# Mutating a minibinder against a Bet v I/Major latex protein domain

The target is a Bet v I/Major latex protein domain-containing protein from Pentapetalae.

Target sequence: MGVITCETNTISSIPPAKLFKASVLDADILIPKILPQAIKNVEILHGDGGVGTIKLITFGDGSQFKNMKQRVDGVDKENYTYNYTIIEGDALMDVLESISYNIKIEPYENGGSICKKTSTYHTKGDVQIKEEDIKAGKEKAIGLFKAIEAYLLANPDAY

Starting binder sequence: SNPFNSFFDKYADKIEEFFEAFREFLEDGGGEDDEEELLERLVEITEDLDDRAFEVFARLLEAELEFFGGDEEIVERFIEAHQ

In silico complex, binder last:
Amino acid sequence: MGVITCETNTISSIPPAKLFKASVLDADILIPKILPQAIKNVEILHGDGGVGTIKLITFGDGSQFKNMKQRVDGVDKENYTYNYTIIEGDALMDVLESISYNIKIEPYENGGSICKKTSTYHTKGDVQIKEEDIKAGKEKAIGLFKAIEAYLLANPDAY
Amino acid sequence: SNPFNSFFDKYADKIEEFFEAFREFLEDGGGEDDEEELLERLVEITEDLDDRAFEVFARLLEAELEFFGGDEEIVERFIEAHQ
Repeated sequence: MGVITCETNTISSIPPAKLFKASVLDADILIPKILPQAIKNVEILHGDGGVGTIKLITFGDGSQFKNMKQRVDGVDKENYTYNYTIIEGDALMDVLESISYNIKIEPYENGGSICKKTSTYHTKGDVQIKEEDIKAGKEKAIGLFKAIEAYLLANPDAY
Repeated sequence: SNPFNSFFDKYADKIEEFFEAFREFLEDGGGEDDEEELLERLVEITEDLDDRAFEVFARLLEAELEFFGGDEEIVERFIEAHQ
């Protein structure tokens, strides 16, 4: 039983309010439309989007995984923070109890943003997670982030 | 119309072709010969687009390759071929 924490910082020219709204508040609707080979669908199983909400995320046909359940742990629209935990699903690869995420979006140069994401992997027993699986998870997160940027570039007046 | 996705509505057919081309690339294993086929299809899909619309497709390609662990140098080749 162990805990592995890693951090990823991603810089964007998109202002913090727009980025937070698209990548956090509207992501359930946007991502399946702009990256369907990765995420096919997001369904709310319980809750209204606030703390305690449970979402079922179904991966697209390009993914090696079938689905996962995500719990919302925190939403702060004023400070642009979002916390959530993957609590079930084959994305945990039978080696993880859960993966928790903290996202904070802050102002950056020239009206842009820096998105600070902390990922915390909670491992089962003595099982170890491979570095390549952590790297793959980071790459997937960056891909989702880039897809949101492409959408916002394509629709500059949407937000 | 759908104001939520106005770019995605305007280019709906080209975006669908893009998603299909990339899906087939993944199904075929994503090797070097498959990269050439993907690039050829994407260039054809985007050859008449203005620079702004082309940039969106290039960014979508980058997002796909990043998510699936593909060779992101394909994006640079795609951009060079558009010139």

All structures and binding effects here are predictions drawn from computer-built interfaces, not measurements.

## Trial 1

Problem: Phe8, in the binder's helix 1, packs against target Ile34 and Tyr151. What does Phe8Leu do to the starting design?

Solution: It is predicted to weaken binding greatly, so the starting design remains the running best. Leu8 touches target Lys33 and Ile34 but loses Tyr151, which binder Phe4 now contacts. Leucine is still hydrophobic, but it probably lacks the reach and broad face that let the aromatic ring span this patch.

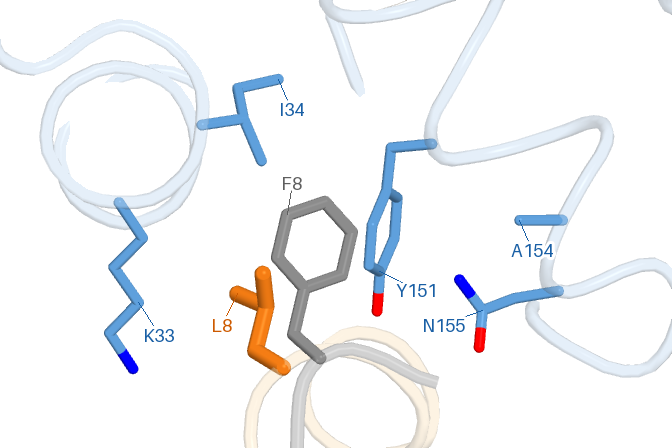
Phe8Leu near target Ile34 and Tyr151, with the old side chain gray, the new one orange and target residues blue. Each close-up shows one of several predicted models, with close polar atoms joined by dashes; the text goes by what most predictions agree on, which may be fewer bonds.

## Trial 2

Problem: Binder Asn2, in a loop, has no lasting target contact. Phe7 in helix 1 touches target Ala154 and makes a backbone hydrogen bond to Asn155, while binder Leu60 in helix 3 rests on target Ala150. How does Asn2Ile + Phe7Met + Leu60Lys fare?

Solution: The calculation strongly disfavors it. No reliable bound arrangement emerges, so the new contacts are unknown. Putting a charged lysine against a nonpolar surface could be costly, as could losing the Phe7 ring, but the mutations cannot be judged separately.

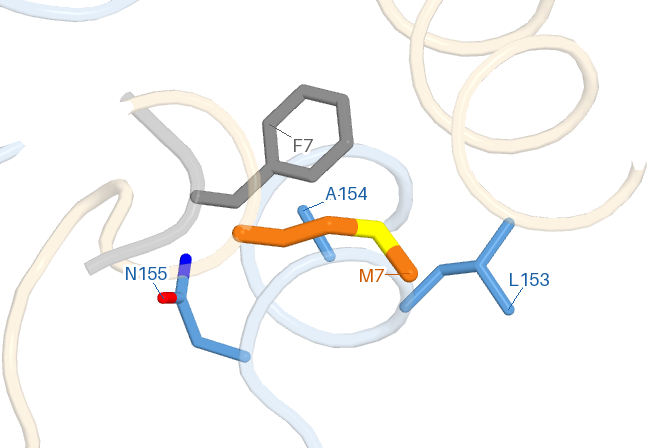
Phe7Met near target Leu153, Ala154 and Asn155, with the variant laid onto the earlier design's pose.

## Trial 3

Problem: Binder Val56, in helix 3, sits against target Leu153 and Ala154. What follows from Val56Arg?

Solution: This mutation is predicted to destabilize the complex severely, and the binder can no longer be placed with confidence. A long, charged arginine probably cannot fit where the compact valine meets two nonpolar side chains.

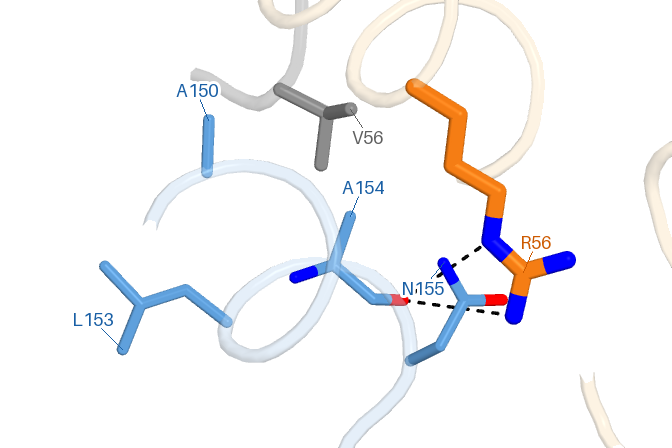
Val56Arg beside target Ala150, Leu153 and Ala154.

## Trial 4

Problem: Binder Phe4, in a loop, grazes target Lys33 and Tyr151. In binder helix 3, Arg52 hydrogen-bonds to the backbone of target Leu153, and Ala63 lies against target Lys146 and Ala147. What is expected of Phe4Met + Arg52Gly + Ala63Phe?

Solution: The variant is expected to be a much weaker binder, with no dependable placement on the target. Phenylalanine may overfill the space at position 63, and glycine may loosen helix 3, though neither effect is isolated.

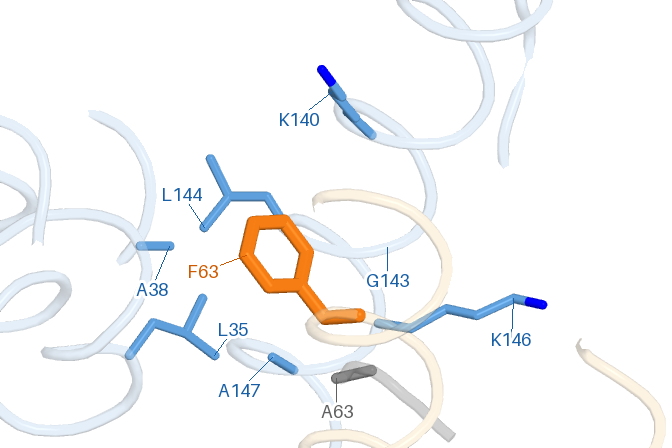
Ala63Phe among target Gly143, Leu144, Lys146 and Ala147.

## Trial 5

Problem: Binder Phe67, in helix 3, contacts target Leu35, Ala38, Lys140 and Leu144. What does adding a hydroxyl through Phe67Tyr do?

Solution: It is predicted to strengthen binding, and the variant becomes the running best. Tyr67 keeps the same partners, while binder Glu66 no longer lies against target Glu139. Preserving the ring's packing while easing repulsion between those negative charges may explain the gain.

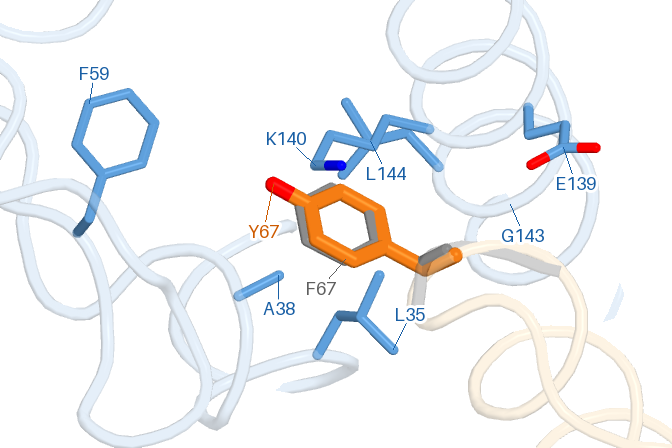
Phe67Tyr among target Leu35, Ala38, Lys140 and Leu144.

## Trial 6

Problem: In the running best, Asn2 has no steady partner, Arg23 in helix 1 touches target Gln37, and Arg52 bonds to the backbone of target Leu153. How does Asn2Leu + Arg23Ile + Arg52Tyr compare?

Solution: Predicted binding is about the same, so these mutations are dropped. Leu2 meets target Ile29 and Leu30, and Ile23 meets target Gln37 and Asp61. Tyr52 packs against target Leu153 and bonds to its backbone and that of Ala154. Binder Glu64 also gains a hydrogen bond to target Gln37.

Losses may offset these gains: binder Phe8 leaves target Ile34, binder Phe19 loses its backbone bond to target Gln37, and binder Glu66 again nears target Glu139.

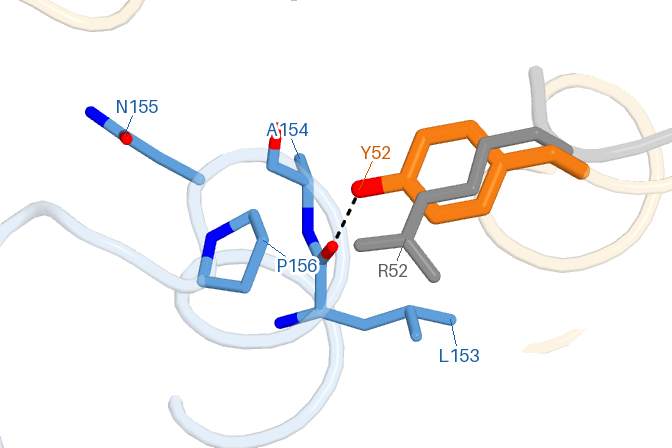
Arg52Tyr beside target Leu153, Ala154 and Pro156.

## Trial 7

Problem: Binder Arg23 touches target Gln37, while Glu72 in binder helix 4 has no consistent target contact. What is the effect of Arg23Met + Glu72Leu?

Solution: The pair is predicted to stabilize the complex and is carried forward. Met23 lies against target Gln37, Asp61 and Gly62, whereas Leu72 only brushes target Lys146. Binder Glu64 gains a hydrogen bond to target Gln37, and binder Tyr67 loses target Leu35. Flexible methionine may fit the target's loops well, but either mutation could contribute.

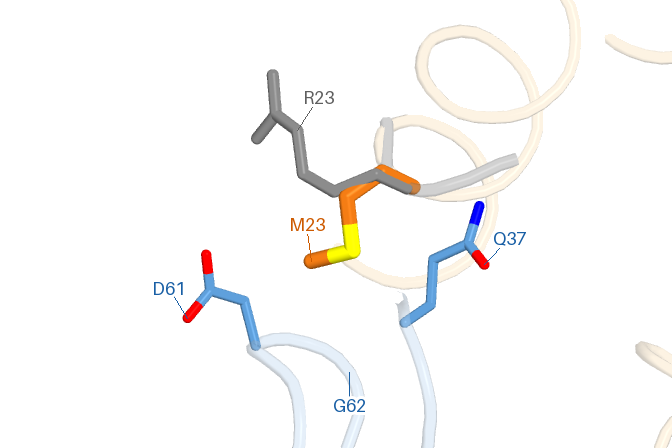
Arg23Met beside target Gln37, Asp61 and Gly62.

## Trial 8

Problem: Binder Asn2 now makes glancing contact with target Tyr151. What does Asn2Leu do alone?

Solution: The calculation has no clear preference, and the running best stands. Leu2 packs against target Ile29, Leu30 and Lys33, and binder Tyr67 regains target Leu35, but binder Phe8 loses target Ile34. One hydrophobic contact may simply be traded for another.

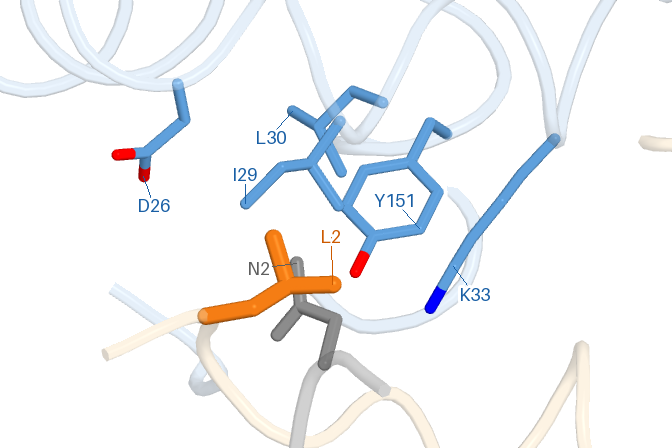
Asn2Leu near target Ile29, Leu30, Lys33 and Tyr151.

## Trial 9

Problem: Along binder helix 3, Glu55 touches target Leu153, Leu60 touches target Ala150, and Glu64 contacts target Leu35 while hydrogen-bonding to Gln37. How does Glu55Ile + Leu60Gln + Glu64Asp fare?

Solution: It is predicted to impair binding sharply. Ile55 has no steady partner, Gln60 exchanges target Ala150 for a hydrogen bond to the Ile34 backbone, and Asp64 keeps target Gln37 but loses Leu35, which binder Tyr67 picks up. Lost nonpolar packing probably outweighs the new bond. A polar residue at position 60 also features in trial 2, making it a suspect, though an unproven one.

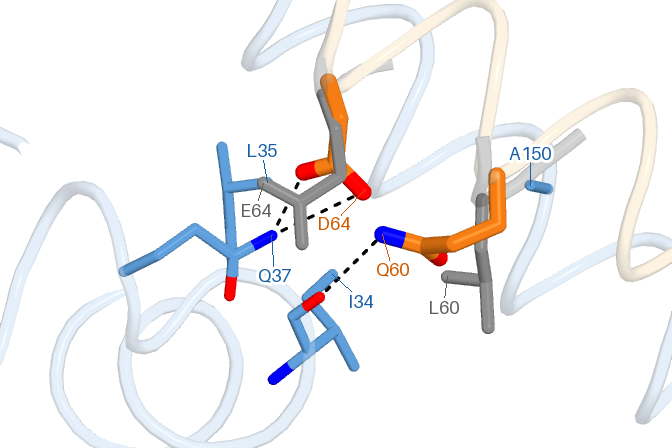
Leu60Gln + Glu64Asp near target Ile34, Leu35, Gln37 and Ala150.

## Trial 10

Problem: Binder Glu66, in helix 3, rests on target Ile142 and Gly143 and forms a salt bridge with Lys146. What happens when Glu66Gln removes its charge?

Solution: Predicted binding hardly changes, and the mutation is not kept. Gln66 packs against the same residues without the salt bridge, and binder Tyr67 regains target Leu35. Shape may matter more than charge here, since salt bridges exposed to water often contribute little.

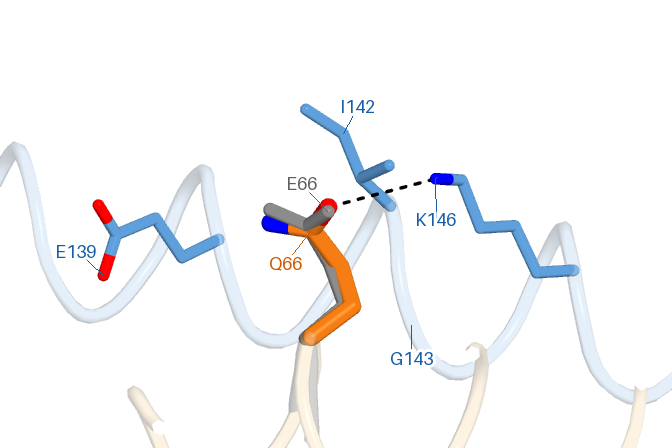
Glu66Gln beside target Ile142, Gly143 and Lys146.

## Trial 11

Problem: Binder Glu55 leans on target Leu153. What does Glu55His change?

Solution: The variant is expected to bind about equally well, leaving the running best in place. His55 makes no lasting target contact, which suggests that this position adds little and that losing its contact is not the main cost in trial 9.

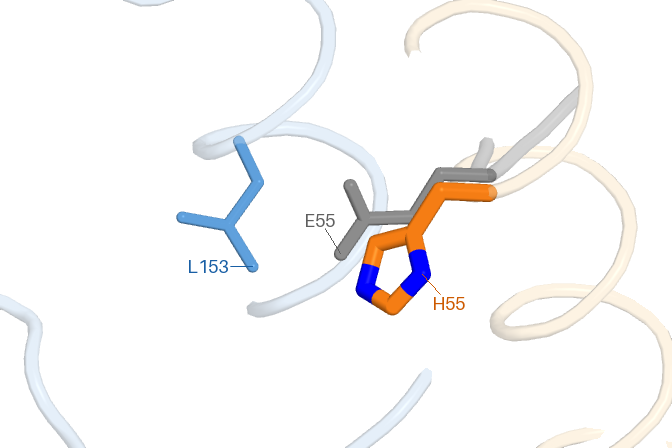
Glu55His near target Leu153.

## Trial 12

Problem: Binder Phe19, in helix 1, touches target Ile34, Pro36 and Gln37, with a backbone hydrogen bond to the last. Binder Arg52 bonds to the target's Leu153 backbone and touches Pro156, while binder Glu66 pairs with target Lys146. What follows from Phe19Arg + Arg52His + Glu66Gln?

Solution: The combination is favored by the calculation and becomes the running best. Arg19 gives up target Ile34 but keeps Pro36 and Gln37, hydrogen-bonding to the latter. His52 retains the backbone bond and packs against target Leu153 and Ala154. Gln66 touches target Ile142 and Gly143 and hydrogen-bonds to Lys146. Since Glu66Gln alone is neutral, the gain probably depends on one or both of the other mutations, perhaps acting together with it.

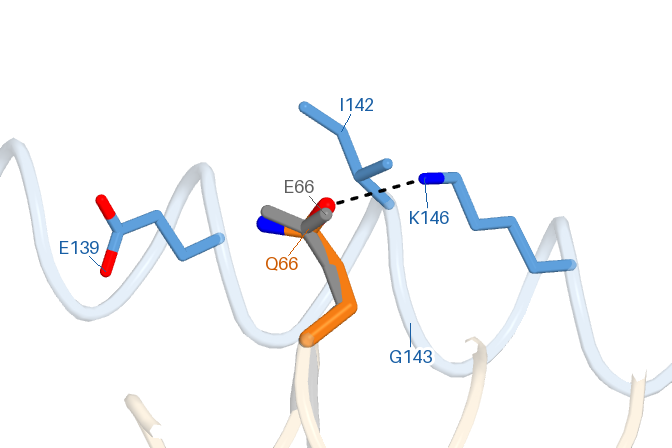
Glu66Gln with target Glu139, Ile142, Gly143 and Lys146.

## Trial 13

Problem: Binder Arg19 and Glu64 both hydrogen-bond to target Gln37, and Arg19 also touches target Pro36. How does Arg19Glu + Glu64Met compare?

Solution: The complex is predicted to be about as stable, so neither mutation is adopted. Glu19 only skims target Ile34, Leu35 and Pro36, while Met64 packs against Leu35. Binder Tyr67 gains a backbone hydrogen bond to target Lys140, and binder Gln66 loses its bond to target Lys146. The new contacts may compensate for the lost polar ones.

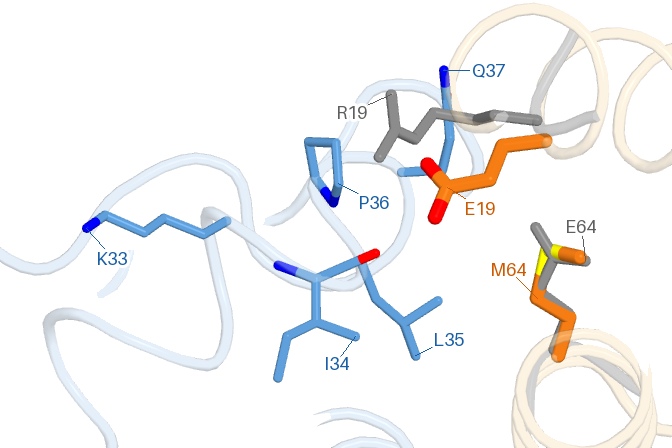
Arg19Glu + Glu64Met near target Leu35, Pro36 and Gln37.

## Trial 14

Problem: Binder Asn5, in a loop, contacts target Tyr151 and Asn155. Binder Glu64 bonds to target Gln37, and Tyr67 lies against target Ala38, Lys140 and Leu144. What is expected of Asn5Ser + Glu64Trp + Tyr67Gln?

Solution: It is expected to be a far weaker binder. Ser5 hydrogen-bonds to target Asn155, and Trp64 touches target Leu35 and Gln37 while bonding to the Ile34 backbone. Gln67 reaches target Leu35 but loses Leu144, and binder Gln66 loses its bond to target Lys146. Removing the ring at position 67 is a plausible cause, although tryptophan's bulk may also contribute.

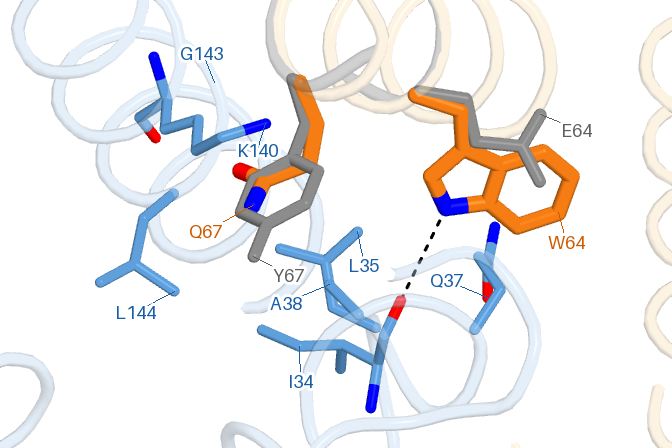
Glu64Trp + Tyr67Gln among target Leu35, Gln37, Lys140 and Leu144.

## Trial 15

Problem: In the present running best, Asn2 has no regular target partner. What does Asn2Leu do in this setting?

Solution: Predicted binding is essentially unchanged, and Asn2 stays. This time Leu2 finds no steady contact either. Together with trial 8, this suggests that the tip of the chain matters little, whether or not it touches the target.

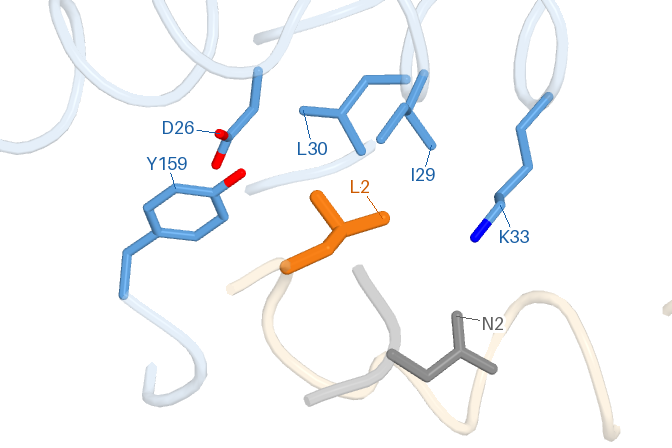
Asn2Leu with target Ile29, Leu30 and Lys33, the old binder laid onto the new pose.

## Trial 16

Problem: Binder Asn5 touches target Tyr151 and Asn155, while binder Gly30, in a loop, has no stable target contact. How does Asn5Ser + Gly30Met fare?

Solution: The calculation treats it as roughly equal, so the running best holds. Ser5 exchanges packing against target Tyr151 for a hydrogen bond to Asn155, and Met30 finds no partner. This apparently even trade points toward positions 64 and 67 as the source of the loss in trial 14.

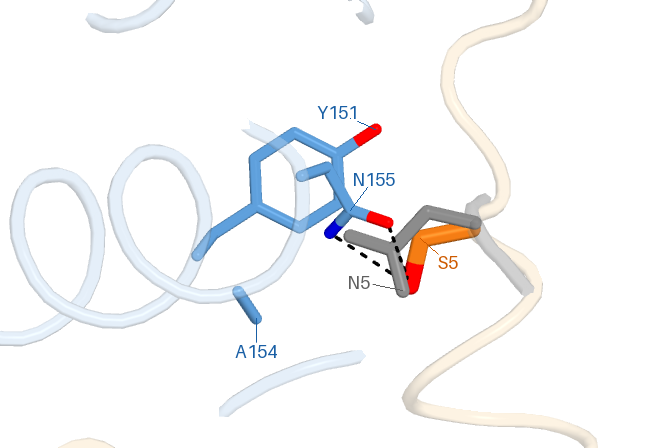
Asn5Ser beside target Tyr151, Ala154 and Asn155.

## Trial 17

Problem: Binder Asn5 contacts target Tyr151 and Asn155, Glu64 bonds to target Gln37, and Gln66 touches target Ile142 and Gly143 while bonding to Lys146. What does Asn5Gln + Glu64Gln + Gln66Tyr do?

Solution: It is predicted to leave binding much the same and is not retained. Gln5 disengages, Gln64 keeps the bond to target Gln37 and adds Leu35, and Tyr66 packs against target Ile142 and Lys146 without a hydrogen bond. Binder Glu62 loses its salt bridge to target Lys146, while binder Tyr67 gains a backbone bond to target Lys140. These shifts may cancel out.

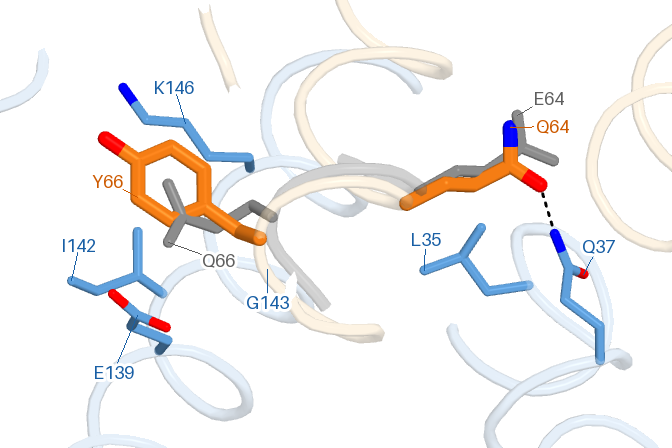
Glu64Gln + Gln66Tyr near target Leu35, Gln37, Ile142 and Lys146.

## What this target wants from a binder

The best design overall comes from trial 12 and carries Phe19Arg + Arg23Met + Arg52His + Glu66Gln + Phe67Tyr + Glu72Leu. Its interface is confidently modelled, and it is expected to be a much stronger binder than the starting design.

Final sequence: SNPFNSFFDKYADKIEEFREAFMEFLEDGGGEDDEEELLERLVEITEDLDDHAFEVFARLLEAELQYFGGDLEIVERFIEAHQ

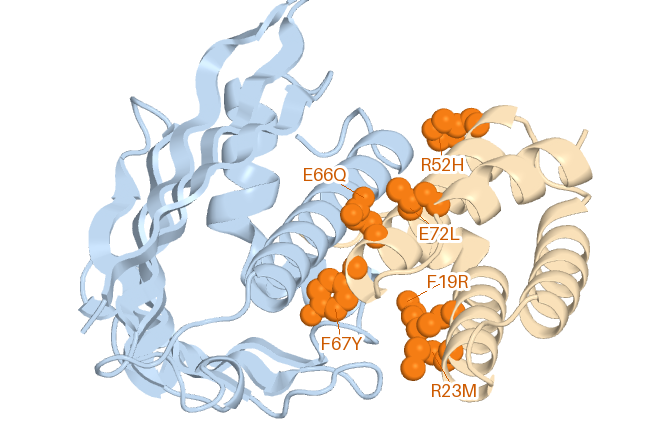
The whole final complex, with the target pale blue, the binder pale orange and side chains that differ from the start as orange spheres.

The predictions favor a nonpolar core flanked by aromatic rings. Binder Phe8 spans target Ile34 and Tyr151, while position 67, preferably tyrosine, meets target Ala38, Lys140 and Leu144. Binder Val56, Leu60 and Ala63 supply aliphatic packing along the target helix from Lys146 to Ala154. Single mutations support the preferences at 8, 56 and 67, whereas those at 60 and 63, and for Phe7, are inferred from combinations.

Around this core, the favored design places Arg19 and Met23 against target Gln37, His52 against target Leu153, and Gln66 against target Lys146, although none is shown to help alone. Binder positions 2, 5, 55 and 66 accept alternatives, and extra contacts need not improve predicted binding.

The calculations argue against shrinking Phe8 to leucine or putting arginine at 56. Less certainly, they also disfavor polar residues at 60, bulk at 63 and loss of the aromatic ring at 67.